Designing a nanobody against MliC

The target is MliC, the membrane-bound lysozyme inhibitor of c-type lysozyme from Roseibium aggregatum.

Target sequence: MEKINPALRQLFAVLGLFVMVTNAAAQSLSMICENPGREYQVTYTLGNREIIVNPDTEQTRYRVLAVEEAEGKLIVAAQTPNGGPAVRVHFRPYRKMEYFVDGQVFQTDGCY

Starting nanobody, numbered sequentially along the chain: EVQLVESGGGLVQAGGSLRLSCVASGIDIGDYLSAWYRQPPGNERDWVATIYGTTITAADSVKGRFTVSRDNAKNTLYLQMNSLEPEDTATYYCWDNRRQIWGQGTLVTVSS

In silico complex, binder last:
């Protein structure tokens, strides 16, 4: 067991999870989702509070409304800024992307 | 090769009307979710209206003025725009949820 001051503990966290501890607001999670037509990337940017689909190409952006993060769960509800299409994005325990219209899920894509 | 091709944009005076079309090829848009977005000059792409089956939703800024419809036999999505205002000036894009793809856009310019 090592005794470390706050700066060294930050460095230890940084050496293992460096970017996550010092730049937690800049952290992101990504997964690949699929539907019958294609695969697509879904990225959650914690600091910007956005869900971005295909961030490197033609993007679709959803602003995060709520995050459920409890024992083994990470589920993000997000919606386009003008009250448009909404998604519920599951990162844990199972990865999937749920699409909403009029408050109802109409499509669920598996992710990995 | 899957394509969405928008048409019907142009220059129109405030108070006027335009009808945009989006013809899909290589996919059947069927009863999957389709949407119109727009990108004003110098701004990000913004949601306009969505159709899924018989369910239609629209951004508050266009409700009562814009109507989305779909002709499945022609594999075509429409946007009827009435009572146009200068702030409706944008490149309009159709989007298909099944393939997560965009059209190339059609420019609408509303002069005062």
């Amino acid at each position: 067991m090592e005794k470390i001051n706050p700066a060294l503990r930050q460095l230890f966290a940084v050496l293992g999870l460096f970017v996550m501890v010092t730049n937690a607001a800049a952290q992101s999670l990504s997964m690949i989702c699929e539907n019958p037509g294609r695969e697509y990337q879904v990225t959650y940017t914690l600091g910007n509070r956005e869900i971005i689909v295909n961030p490197d190409t033609e993007q679709t952006r959803y602003r995060v409304l709520a995050v459920e993060e409890a024992e083994g769960k990470l589920i993000v509800a997000a919606q386009t800024p003008n009250g448009g299409p909404a998604v519920r994005v599951h990162f844990r325990p199972y990865r999937k992307m749920e699409y909403f219209v009029d408050g109802q899920v109409f499509q669920t894509d598996g992710c990995y | 090769e899957v394509q969405l091709v928008e048409s019907g944009g142009g220059l129109v005076q405030a108070g006027g009307s335009l009808r945009l079309s989006c013809v899909a090829s290589g996919i059947d848009i069927g009863d999957y979710l389709s949407a119109w977005y727009r990108q004003p000059p110098g701004n990000e792409r913004d949601w306009v209206a969505t159709i899924y089956g018989t369910t239609i939703t629209a951004a508050d800024s266009v409700k009562g003025r814009f109507t989305v419809s779909r002709d499945n036999a022609k594999n075509t999505l429409y946007l009827q725009m009435n009572s146009l205002e200068p702030e409706d000036t944008a490149t309009y894009y159709c989007w298909d949820n099944r393939r997560q793809i965009w059209g190339q856009g059609t420019l609408v310019t509303v002069s005062s």

Every structure and change in binding described here is computed, and none is measured.

1. How would you rate N97Q/R99G, in the binder's CDR3: helpful, harmful or neutral? Result: Helpful, by prediction. Q97 still packs on target Y99, and trades a hydrogen bond to target Q107 for a backbone one to target N35. G99 gives up the contacts with target G37 but keeps the backbone hydrogen bond to target R38, against which binder Q100 now rests. Removing an arginine beside a target arginine may ease repulsion, but neither substitution is tested alone. This variant becomes the template.

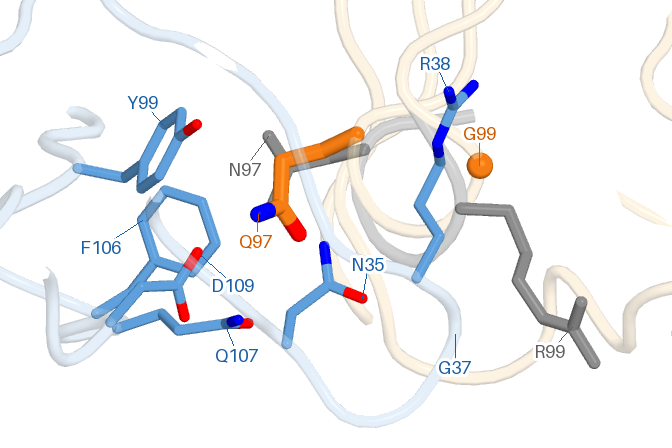
N97Q/R99G near target N35, G37, R38, Y99 and Q107, with old side chains gray, new ones orange and target residues blue. Throughout, dashed lines are the polar contacts of just the one model drawn; only those that persist from model to model count as bonds in the text.

2. Does Y32F, in CDR1, reduce the binder's affinity? Result: No, predicted affinity stays about the same. The tyrosine lies against target P36, while phenylalanine, lacking the hydroxyl, only grazes target Q107. The proline contact seems to matter little, and the template keeps Y32.

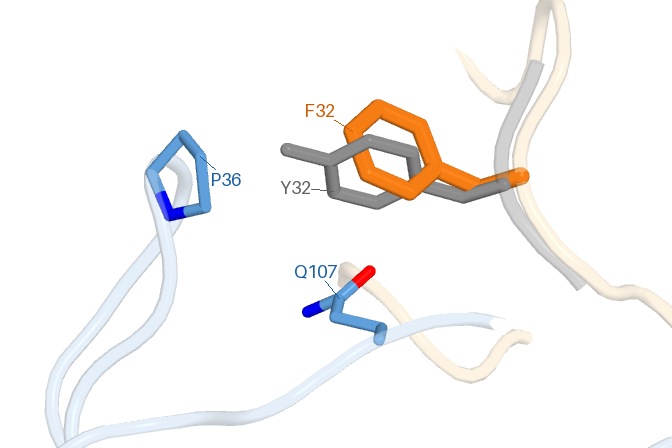
Y32F with target P36 and Q107.

3. If we make Y32V/T50R/Y52W/T55N, do we lose affinity? Result: Yes, predicted affinity falls steeply. V32 leaves target P36. In CDR2, R50 packs on target V101 and forms a salt bridge with target D102, which N55 just brushes. W52 keeps target F106 but loses V101, and binder Q100 shifts its packing from target R38 to V53. The bulkier CDR2 residues may fit poorly despite the salt bridge, though no single substitution can be blamed. The template stands.

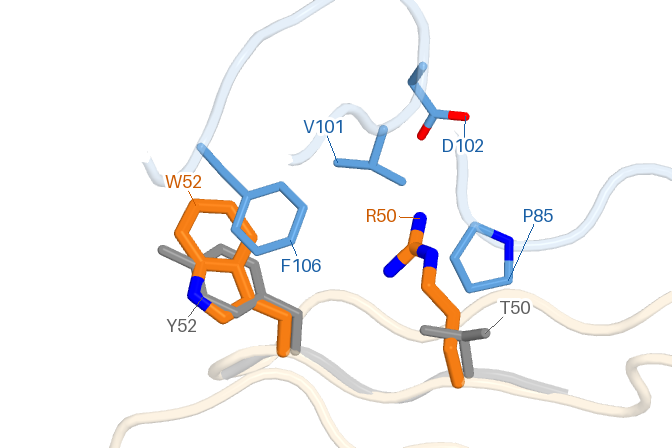
Y52W and T50R with target P85, V101, D102 and F106.

4. Does Y32I/Y52V/G99K/Q100I, spanning all three CDRs, improve binding? Result: No, it is a large predicted regression. In the template, Y32 meets target P36, Y52 covers target V101 and F106, G99 bonds through backbone to target R38, and Q100 packs on target R38 and Y40 while hydrogen bonding to target Y99. The variant cannot be placed reliably, so its contacts are unknown. Losing aromatic rings and a hydrogen-bonding amide may contribute. We keep the template.

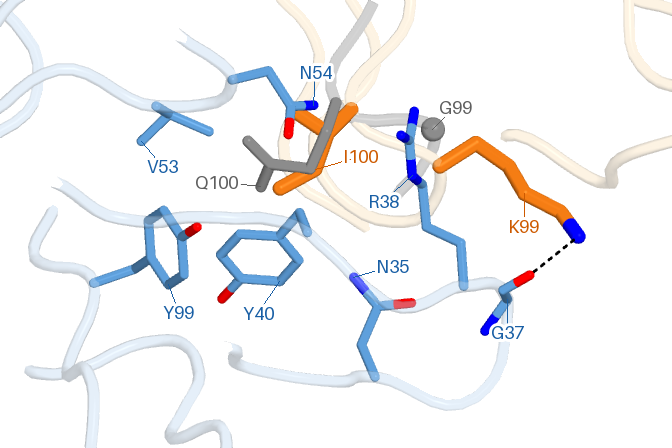
Q100I and G99K with target R38, Y40, V53 and Y99.

5. Would L33F/G99D, in CDR1 and CDR3, strengthen the binder's grip? Result: No, the modelled grip weakens. F33 retains leucine's contacts with target V101 and F106 and adds target P85. D99 keeps the backbone bond to target R38 and also packs on it. However, binder Q100 comes off that arginine, and hydrogen bonds disappear from binder Q97 to target N35 and from binder W102 to target T60. Local gains may come at the expense of the wider fit. Neither substitution is kept.

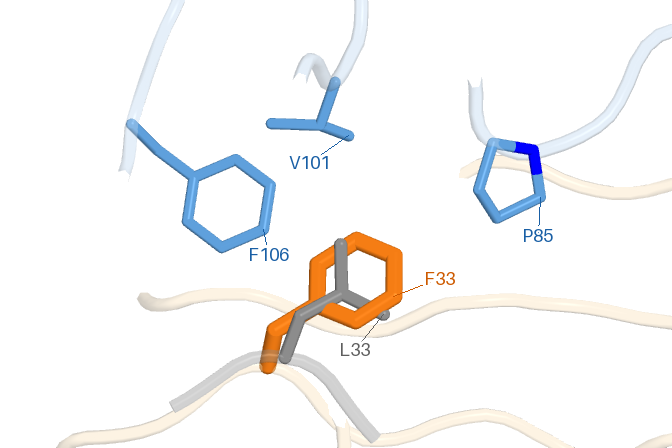
L33F with target P85, V101 and F106.

6. Does L33I/T50P, in CDR1 and CDR2, help, hurt or make no difference? Result: It is predicted to hurt badly. Beforehand, L33 sits on target V101 and F106, and T50 hardly reaches target P85. Afterward, no dependable bound arrangement emerges. Proline could distort the binder's backbone, and isoleucine's branching could spoil the packing, but both ideas are inferences. The template is unchanged.

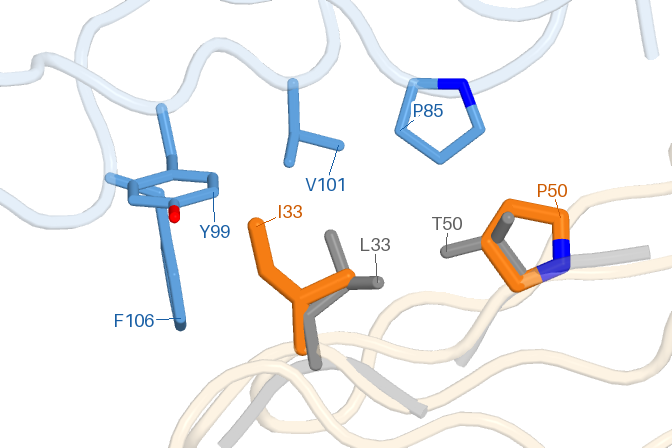
L33I/T50P with target P85, Y99, V101 and F106.

7. Does L33V alone reduce affinity for the target? Result: Yes, it reduces the computed affinity. The shorter side chain still meets target F106 but no longer reaches V101, and binder W102 loses its hydrogen bond to target T60. Leucine appears to have a suitable length and shape for spanning this hydrophobic pair, and it stays.

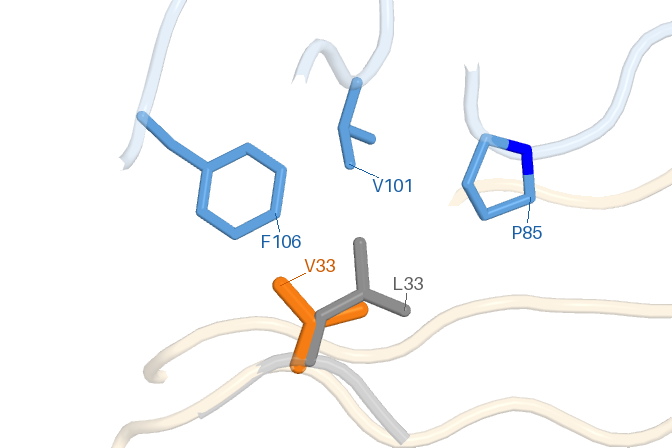
L33V with target P85, V101 and F106.

8. If we make L33F/Y52W/W95S/Q97L, across the three CDRs, do we lose affinity? Result: Yes, a large loss is predicted. The template's L33 and Y52 share target V101 and F106, W95 hydrogen bonds to target T60, and Q97 engages target N35 and Y99. The variant's position on the target is too uncertain for contacts to explain the loss, and nothing is carried forward.

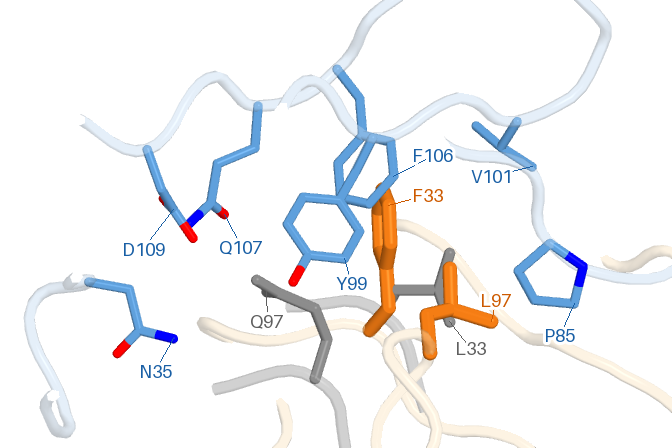
Q97L and L33F, laid onto the earlier design's pose, with target N35, Y99, V101 and F106.

9. Is Q97W, in CDR3, an improvement in binding? Result: No, predicted binding is about level. Tryptophan preserves the backbone bond to target N35 and the packing on target Y99, spreads over target N35, P36, Q107 and D109, and hydrogen bonds to the last. Binder R98 gains target G37, while binder Y52 loses target V101, which may offset the gains. More contacts need not mean a better design, and Q97 remains.

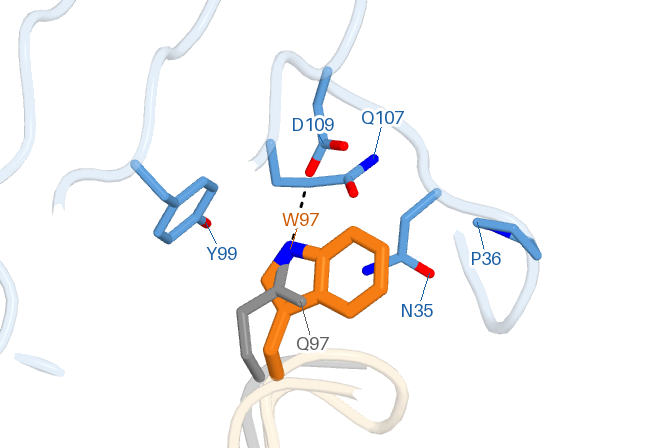
Q97W with target N35, P36, Y99, Q107 and D109.

10. Would T55S, in CDR2, tighten the hold on the target? Result: No, modelled binding stays roughly where it was. Neither threonine nor serine makes a lasting target contact, so the methyl group is probably dispensable. Elsewhere, binder W102 picks up target Q59, and binder Q97 drops its backbone bond to target N35. The template retains T55.

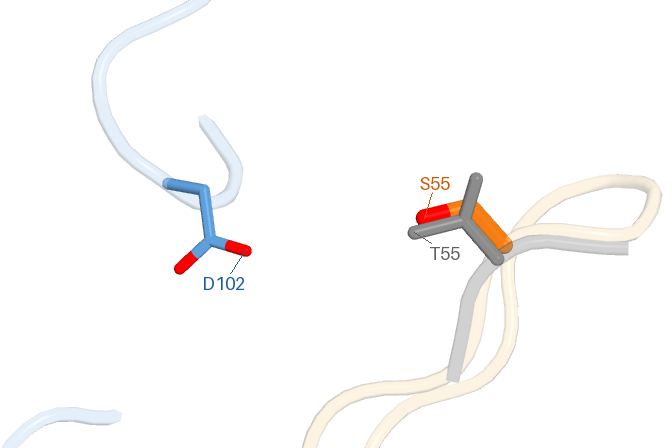
T55S with target D102.

11. How would you rate the CDR3 charge reversal R98E: helpful, harmful or neutral? Result: About neutral, by prediction. The backbone hydrogen bond to target N35 survives, E98 adds packing on target G37, and framework residue W47 settles against target N82. The sign of the charge seems unimportant at this position. The template does not change.

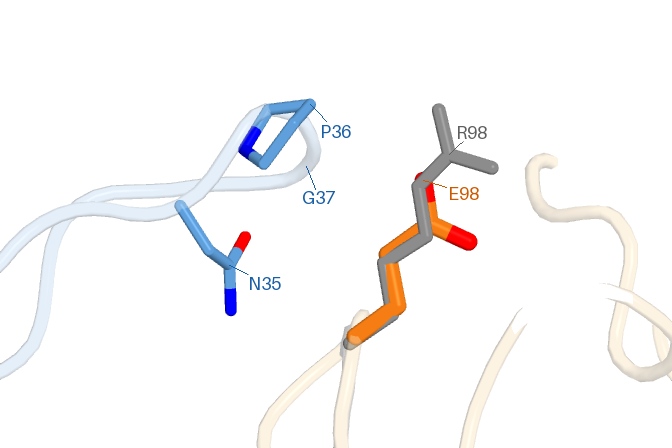
R98E with target N35, P36 and G37.

12. Does R98Y, at the same position, reduce affinity? Result: No, it raises the predicted affinity. Tyrosine keeps the backbone bond to target N35, lies along target N35, P36 and G37, and hydrogen bonds to that glycine's backbone. A flat ring plausibly suits this proline-glycine turn better than either flexible charged chain. Binder W47, W95 and Q97 gain packing on target N82, T60 and F106 respectively, although Q97 loses its bond to target N35 and binder Q100 leaves target R38. Y98 enters the template.

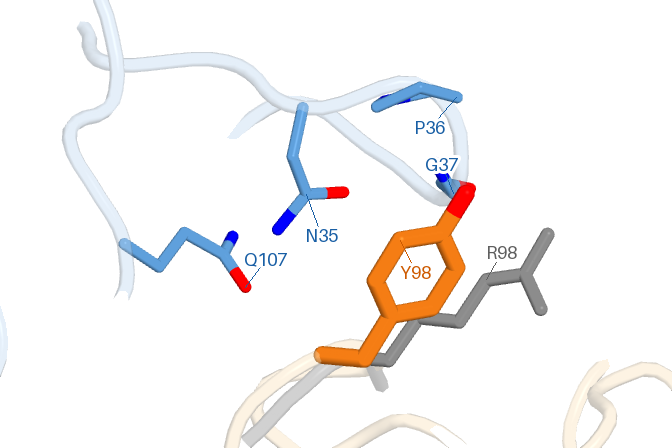
R98Y with target N35, P36, G37 and Q107.

13. If we make Y32N/S34N/T57Q/A58Y, in CDR1 and CDR2, do we lose affinity? Result: No, we are predicted to gain it. Where T57 has no stable contact, Q57 packs on target D102 and hydrogen bonds to its side chain and backbone. N32, N34 and Y58 do not steadily touch the target. Elsewhere, binder Y37 hydrogen bonds to target T80, binder E44 forms a salt bridge with target R63, and binder W95 meets target P85, while packing lapses between binder W47 and target N82 and between binder Q100 and target Y40. Q57 is the most visible change, but its share is not isolated. All four join the template.

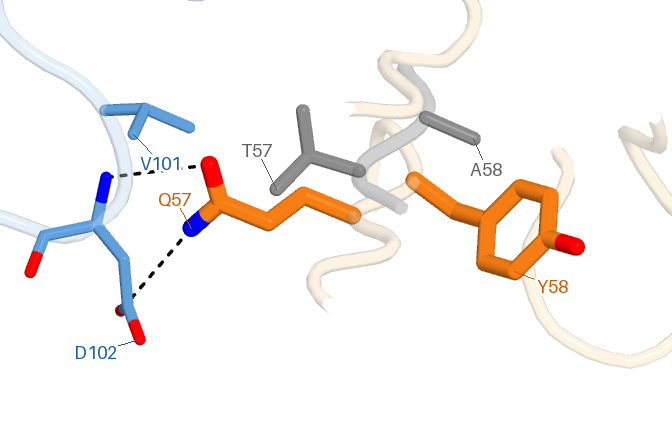
T57Q and A58Y with target V101 and D102.

14. Does T50M/Y52L/Q57L/W95L, in CDR2 and CDR3, represent an improvement? Result: No, computed binding regresses sharply. M50 packs on target V101, but L52 and binder L33 both lose it, and L57 only skims target V101 and D102. L95 gives up the tryptophan's hold on target T60 and P85, and binder Y37 parts from target T80. Binder Q100 gains contacts with target R38 and Y40. Replacing two aromatic rings with leucines may leave gaps, though this step cannot separate the causes. The template stands.

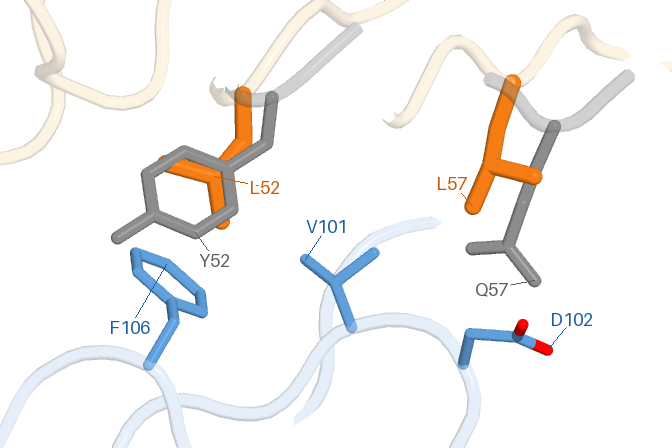
Q57L and Y52L with target V101, D102 and F106.

15. Would Q57L on its own strengthen the grip? Result: Yes, it strengthens predicted binding. Leucine gives up the hydrogen bonds to target D102 but still packs against it. Binder Q100 gains a backbone bond to target R38 and packing on target R38 and Y40, while hydrogen bonds go from Q100 to target T60 and from binder Q97 to target Q107. Perhaps glutamine's bonds at position 57 scarcely repay the cost of shedding water. The loss in step 14 therefore probably comes from the other substitutions or from the combination. L57 is carried forward.

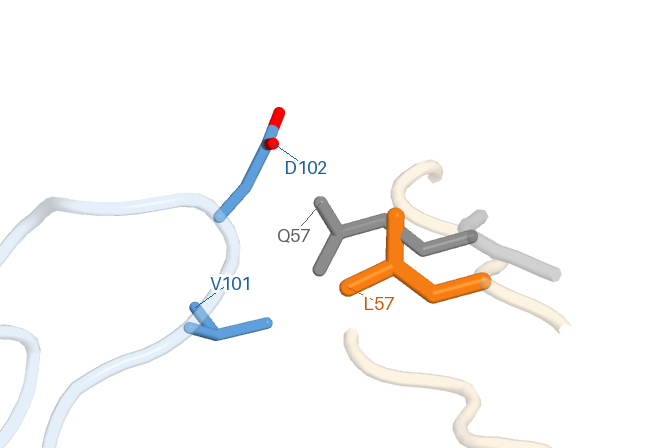
Q57L with target V101 and D102.

16. Does L57T/Y98P, in CDR2 and CDR3, help, hurt or make no difference? Result: It hurts predicted binding greatly. T57 no longer holds target D102. P98 keeps the backbone bond to target N35 but loses the tyrosine's packing along the turn and its bond to target G37. Binder Q97 leaves target F106, and binder Q100 exchanges its contacts with target R38 for a hydrogen bond to target T60. Both substitutions remove residues favored individually, so both may contribute. The template is kept.

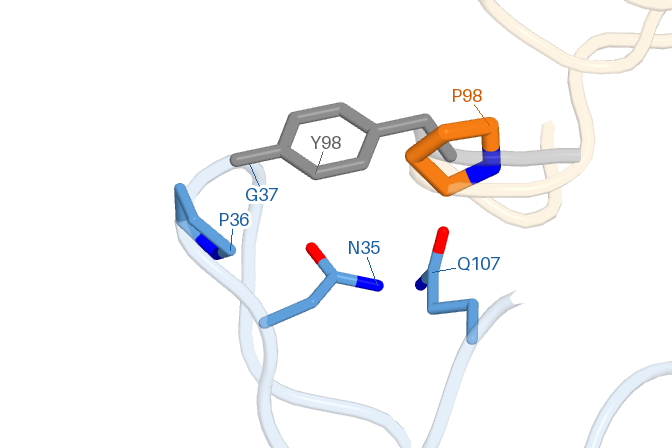
Y98P with target N35, P36, G37 and Q107.

The best design is the template from step 15, which carries Y32N/S34N/T57L/A58Y/N97Q/R98Y/R99G relative to the start. It is predicted to bind far better than the starting nanobody, and its interface is modelled with confidence.

Final sequence: EVQLVESGGGLVQAGGSLRLSCVASGIDIGDNLNAWYRQPPGNERDWVATIYGTTILYADSVKGRFTVSRDNAKNTLYLQMNSLEPEDTATYYCWDQYGQIWGQGTLVTVSS

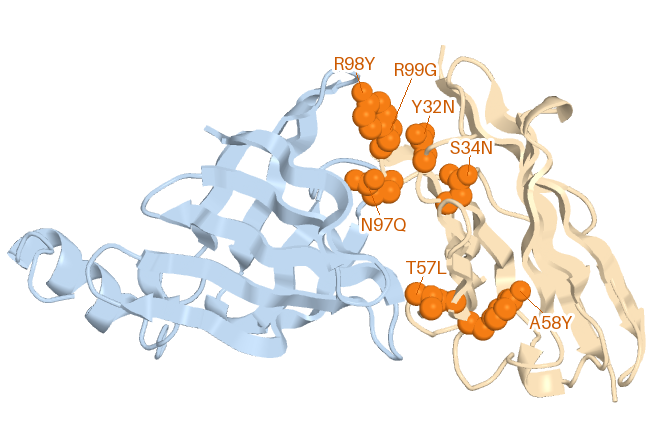
The whole final complex, with the target pale blue, the binder pale orange and side chains that differ from the start as orange spheres.

What does this target want from a binder? The predictions favor hydrophobic cover for target V101 and F106, supplied by binder L33 and Y52. They also favor tyrosine at binder position 98, along the target's N35 to G37 turn, and leucine at 57, against target D102; these are the two gains shown by single substitutions. In CDR3, Q97 packs on target Y99 and F106, G99 and Q100 make backbone bonds to target R38, Q100 also hydrogen bonds to target Y99, and the large ring of W95 spans target T60 and P85. The framework, never varied here, completes the interface: Y37 meets target T80 and P85, D46 and W47 engage the target's N82 to P85 stretch, and W102 engages target E58 to T60.

The predictions disfavor shortening binder L33 to valine. Every other variant that replaces binder L33, T50, Y52, W95, G99 or Q100, or introduces a proline, also fares worse, though always with several substitutions together. Small changes at binder positions 32 and 55, extra bulk at 97 and charge reversal at 98 make little predicted difference. Overall, the predictions favor side chains that fit the local surface while preserving the packing around them.